# Reading a minibinder interface on ribonuclease VapC

The target is ribonuclease VapC from the PVC group.

Target sequence: MTWLLDVNALIAALVAAHEHHERVAAWLAALPASDRLATCSITELGFVRVLNQAPHLRVPVPDSVRLLSRFRSNRRRVVVQLHDDCGATDLPRWVKSAKHVTDGHLAGLAARHDARLATLDGGIPGGLVIP

Starting minibinder: MSEKEELERLVKRMRSTLVDLFLAQIDLQFNEDNEELRKAVEKAAREHYKAYKKVLEKLDAMN

The predicted pose of the binder on its target:
């Protein structure tokens, strides 16, 4: 399986200070060795923006890019970047509110790449809530 | 150097050591049994804690 991490799951995975880090790290460790992880432009840019803007982190943009590069080039787990050529007209029909727009987009993108969205939030059709 | 400028320097150092710690933790996360990487995380954590303590000491001194 290929797992697209949403922005919050990606942050939790790479930032040990995140309140859900241990939860996500344990899930990653339990994944079959053949499973892949995925990012996309939205999740990578979201990661960089949140780490810079979060008052307790304030990570400079170049340093957040270094963290993503280290994650993507690790020697144990294949990490792929999913190409995203989808727009608002491709949003899944279940997306009815502004708060679900990004999650719905990411779930649809994952499905188009034979991947699945891994998330910390419930209520996303086709997503796995990381236990 | 003003007290504000010194605090900014200490905060910048604290953030730099935090990034080093995050990089070391990513490496260990994907190589959990690697003793060398575990030691690198421990070293990075000590360096970050020292930098963090210097920021706290400076803040206390400014009050």
């Amino acid at each position: 399986m290929t797992w697209l991490l949403d922005v919050n799951a990606l942050i939790a995975a790479l930032v040990a200070a995140h309140e859900h880090h241990e939860r996500v790290a344990a899930w990653l460790a339990a994944l079959p060795a053949s499973d892949r992880l995925a990012t996309c432009s939205i999740t990578e840019l979201g990661f960089v923006r949140v780490l810079n803007q979060a008052p307790h982190l304030r990570v400079p943009v170049p340093d957040s890019v270094r963290l993503l590069s280290r994650f993507r080039s690790n020697r144990r787990r294949v990490v792929v970047q999913l190409h995203d050529d989808c727009g608002a007209t491709d949003l899944p029909r279940w997306v009815k509110s502004a708060k679900h727009v990004t999650d719905g987009h990411l779930a649809g993108l994952a499905a188009r790449h034979d991947a699945r969205l891994a998330t910390l939030d419930g209520g996303i059709p086709g997503g796995l809530v990381i236990p | 150097m003003s007290e504000k400028e010194e605090l900014e320097r200490l905060v910048k150092r604290m953030r730099s050591t935090l990034v080093d710690l995050f990089l070391a933790q990513i490496d260990l996360q994907f190589n959990e049994d690697n003793e060398e990487l575990r030691k690198a995380v421990e070293k990075a954590a000590r360096e970050h804690y020292k930098a963090y303590k210097k920021v706290l000491e400076k803040l206390d001194a400014m009050n």

All structures and binding changes here are predictions, not measurements.

## 1. p.Asp27Trp

What does p.Asp27Trp do in the binder's first helix?

Prediction: Affinity decreases sharply. Asp27 forms a salt bridge with target Arg70, which bulky, neutral tryptophan cannot reproduce. The mutant has no reliable modelled pose.

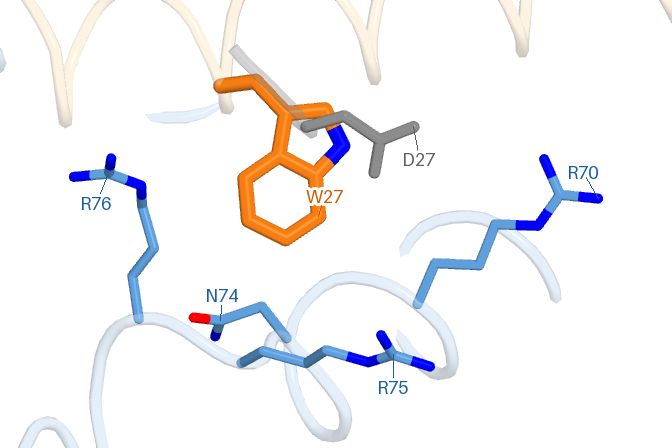
p.Asp27Trp near Arg70 and Arg76, with the old side chain gray, the new one orange and target residues blue. Only one of the repeated predictions is pictured each time, with dashes for its possible hydrogen bonds; the text counts only contacts that most of the models share.

## 2. p.Leu23Phe

How does p.Leu23Phe, one turn earlier, fare?

Prediction: It scores below the parent sequence. Leu23 lies against target Arg66, Leu67 and Arg70. A rigid ring may fit this helical surface poorly, though its placement is uncertain.

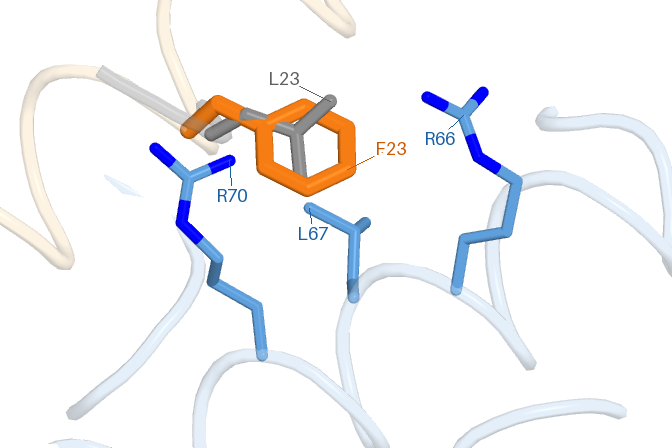
p.Leu23Phe beside target Arg66, Leu67 and Arg70.

## 3. p.Leu23Ile

What about the isomeric swap p.Leu23Ile?

Prediction: Affinity is lower, and no dependable pose emerges. Isoleucine is equally large but branches nearer the backbone, suggesting that shape matters here.

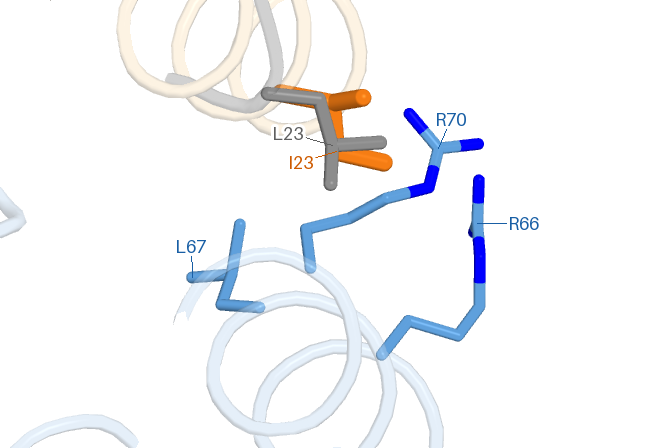
p.Leu23Ile with target Arg66, Leu67 and Arg70.

## 4. p.Gln25Ala

What follows from shortening a side chain on this helix with p.Gln25Ala?

Prediction: The effect is positive, and this design becomes the parent sequence. Both residues only graze target Ala16, but binder Phe22 gains target Ala16 and Ala17, while binder Ile26 reaches target Phe71. Small, helix-favoring alanine may let its neighbors settle closer.

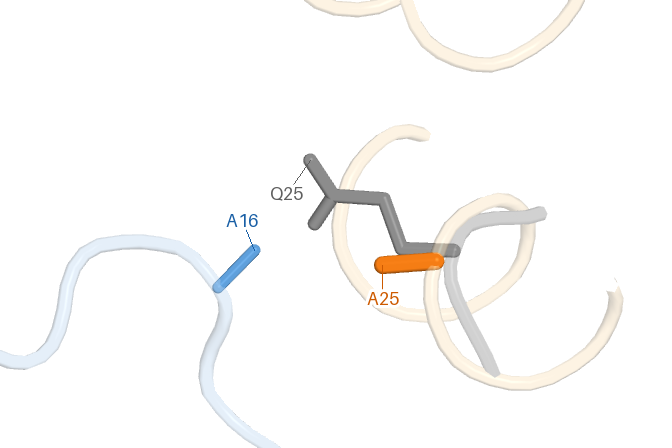
p.Gln25Ala near target Ala16.

## 5. p.Asn31Asp

How does p.Asn31Asp behave in the loop after the helix?

Prediction: The design binds more tightly, so the mutation is kept. A hydrogen bond and packing with target Arg76 give way to a salt bridge. Charge pairing plausibly outweighs the loss of binder Ile26's contact with target Phe71.

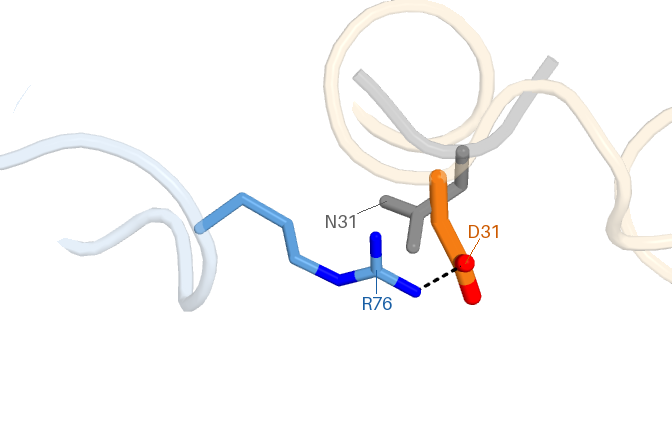
p.Asn31Asp beside target Arg76.

## 6. p.Leu18Val

Does p.Leu18Val, earlier in the helix, matter?

Prediction: Affinity decreases. Leu18 brushes target Leu57, whereas the shorter valine makes no lasting contact. Binder Arg15 also loses its packing on target Arg58, and binder Phe22 loses target Leu57, so leucine may help seat this target loop.

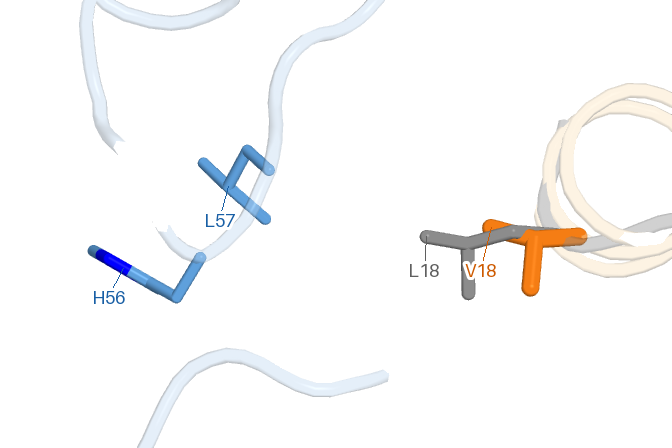
p.Leu18Val near target His56 and Leu57.

## 7. p.Phe30His

What happens with p.Phe30His at the helix's end?

Prediction: It scores below the parent sequence. Phe30 touches target Leu37, Phe71, Asn74, Arg76 and Arg77. The smaller, polar histidine keeps Phe71 and Asn74, hydrogen bonding to the latter, while binder Gln29 bonds to target Ala13's backbone. These bonds apparently cannot repay the lost packing.

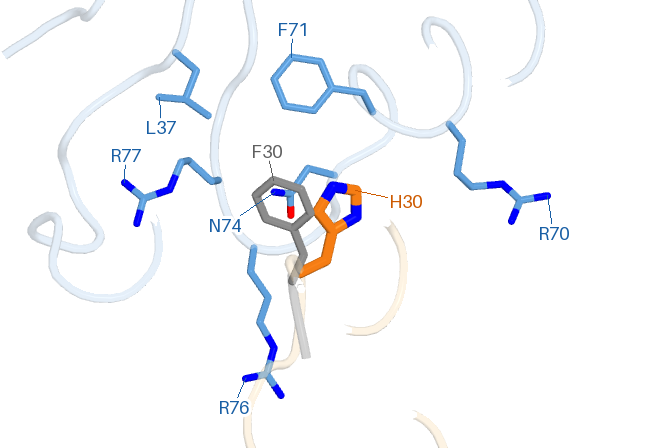
p.Phe30His among target Leu37, Phe71, Asn74, Arg76 and Arg77.

## 8. p.Phe30Tyr

And if p.Phe30Tyr adds a hydroxyl to the ring?

Prediction: Affinity is much lower. Tyrosine retains the ring's contacts except target Leu37. Histidine loses that residue too, suggesting that this pocket prefers a nonpolar ring tip, although the contacts do not explain why tyrosine costs more.

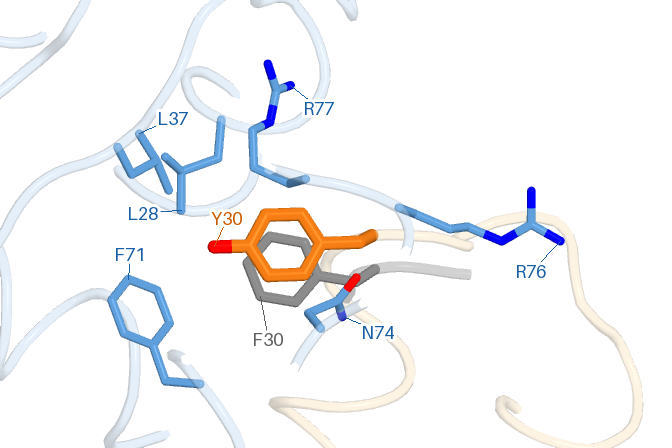
p.Phe30Tyr among target Leu37, Phe71, Asn74 and Arg76.

## 9. p.Ile26Glu

What does p.Ile26Glu do one turn before Phe30?

Prediction: The effect is strongly negative, with no trustworthy pose. Ile26 rests on target Leu14, Leu67 and Arg70. Despite the nearby arginine, burying a carboxylate between leucines is probably costly.

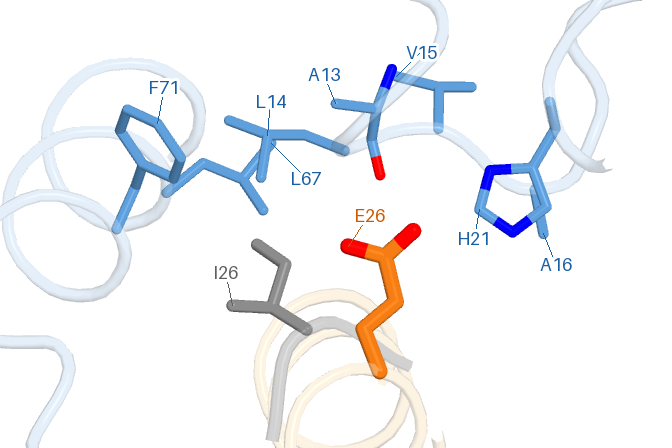
p.Ile26Glu near target Leu14, Leu67 and Phe71.

## 10. p.Phe22Asp

How does p.Phe22Asp fare in mid-helix?

Prediction: The design binds more weakly. Phe22 spans target Val15, Ala16, Ala17, Leu57 and Leu67. Aspartate packs only against Val15 and hydrogen bonds to Ala16's backbone, probably a poor exchange for broad hydrophobic coverage.

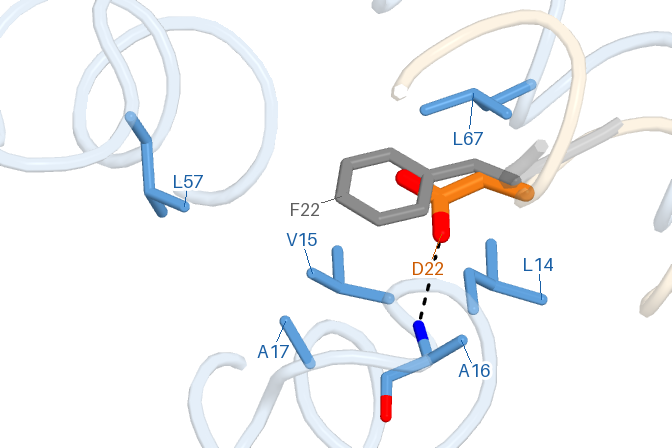
p.Phe22Asp with target Val15, Ala16, Leu57 and Leu67.

## 11. p.Asp27Gln

What does a neutral amide bring in p.Asp27Gln?

Prediction: Affinity falls steeply, and the pose is unresolved. Glutamine can hydrogen bond but cannot form a salt bridge with target Arg70. Together with the tryptophan result, this points to a need for negative charge.

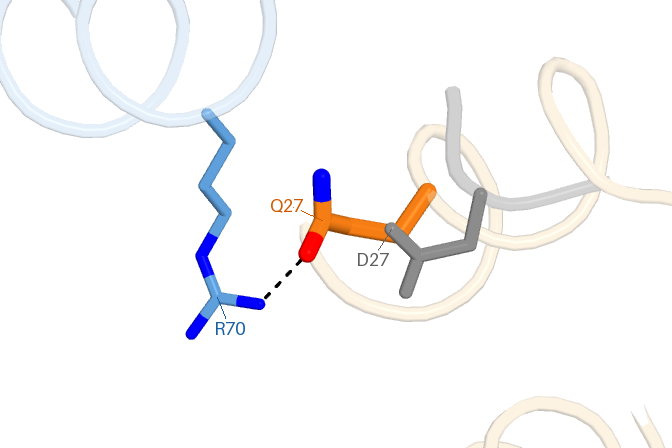
p.Asp27Gln beside target Arg70.

## 12. p.Ala25Phe

How does binder position 25 respond to p.Ala25Phe?

Prediction: The effect is negative, even though phenylalanine packs against target Ala16, which alanine only skims. The contacts do not explain the decline, but alanine outscores both glutamine and phenylalanine, suggesting that small size suits this position.

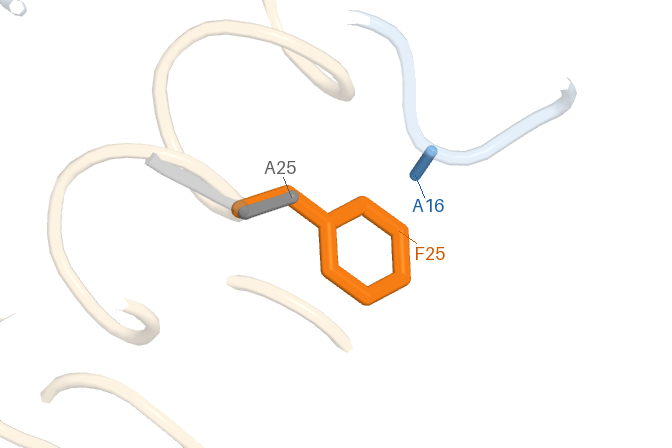
p.Ala25Phe near target Ala16.

## 13. p.Leu23Ile

What does p.Leu23Ile do now that the binder carries Ala25 and Asp31?

Prediction: It scores far below the parent sequence. Isoleucine touches the same target residues as leucine: Arg66, Leu67 and Arg70. Contacts therefore offer no explanation, although branching near the backbone may impair the fit or the helix.

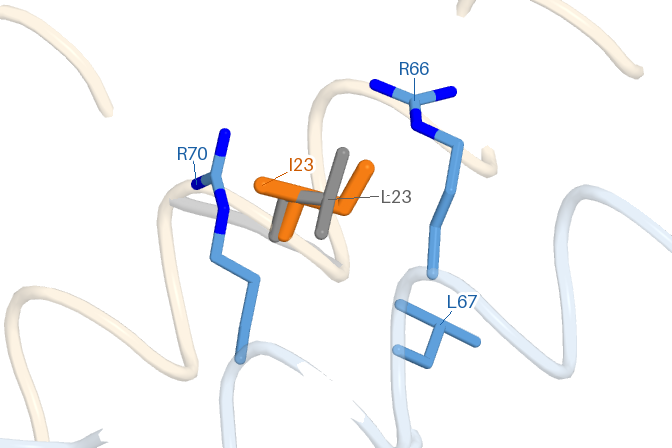
p.Leu23Ile against target Arg66, Leu67 and Arg70.

## 14. p.Phe22Val

What about a small hydrophobic residue, as in p.Phe22Val?

Prediction: Affinity decreases greatly, and the binder cannot be placed reliably. Valine, like aspartate, probably lacks the reach to span target Val15, Leu57 and Leu67. Being nonpolar seems insufficient here.

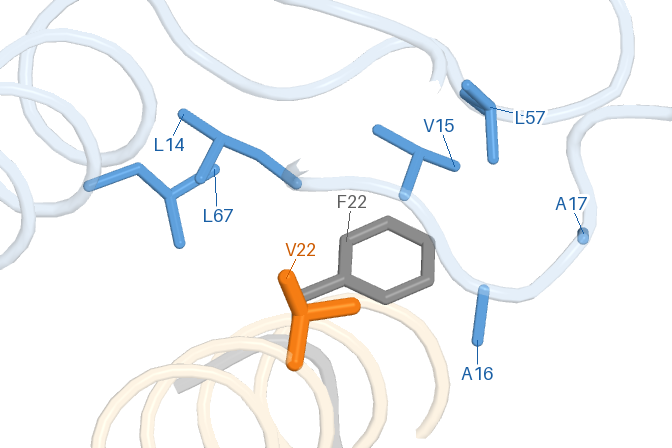
p.Phe22Val with target Val15, Leu57 and Leu67.

## 15. p.Gln29Leu

What follows from p.Gln29Leu near the helix's end?

Prediction: Affinity increases, and the mutation joins the parent sequence. Gln29 packs only on target Ala25, while leucine also reaches target Ala13 and Leu28, a nonpolar patch that likely suits it. Binder Leu18 now packs on target Leu57 and binder Ile26 regains target Phe71, although binder Phe22 loses target Ala17.

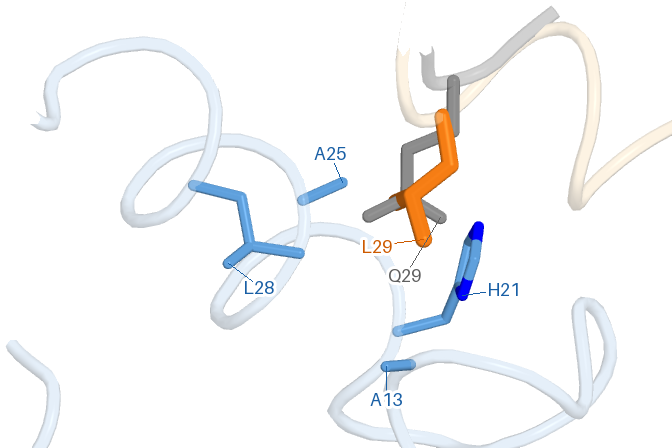
p.Gln29Leu beside target Ala13, Ala25 and Leu28.

## 16. p.Asp27Glu

What if p.Asp27Glu lengthens the acidic side chain?

Prediction: The design binds more weakly. The salt bridge to target Arg70 persists and binder Glu32 gains target Ala29, but binder Ile26 loses target Phe71. The extra length may shift nearby packing, so geometry appears to matter alongside charge.

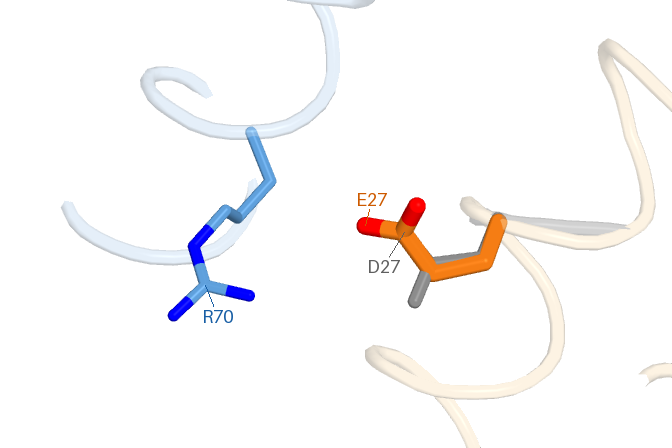
p.Asp27Glu beside target Arg70.

## What this target wants from a binder

The best design combines p.Gln25Ala, p.Gln29Leu and p.Asn31Asp. It has a confidently modelled interface and is predicted to bind far more tightly than the starting minibinder.

Final sequence: MSEKEELERLVKRMRSTLVDLFLAAIDLLFDEDNEELRKAVEKAAREHYKAYKKVLEKLDAMN

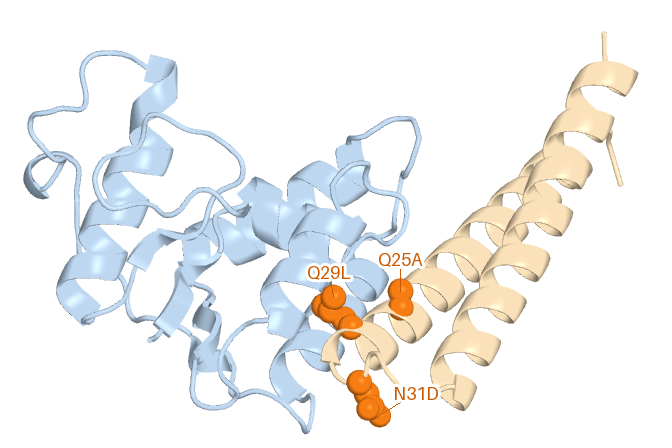
The final complex, with the target pale blue, the binder pale orange and side chains that differ from the start as orange spheres.

The predictions favor a hydrophobic face on the binder's first helix. Phe22 supplies a large ring across target Val15, Leu57 and Leu67, while Leu23 and Ile26 meet target Leu67 and Arg70. Phe30 reaches target Leu37 and Phe71 with a nonpolar ring. Leu18 and Leu29 extend the face to target Leu57 and Leu28, respectively, and binder position 25 does best as a small alanine.

They also favor aspartates at binder positions 27 and 31, paired with target Arg70 and Arg76. Binder Val19 and Arg15 touch target Asp63 and Arg58, the latter bringing like charges close, but neither position is varied here.

The predictions argue against acids at binder positions 22 and 26, smaller residues at 18 and 22, bulk at 25 and polar rings at 30. Even conservative replacements, isoleucine for Leu23 or glutamate for Asp27, lower predicted affinity.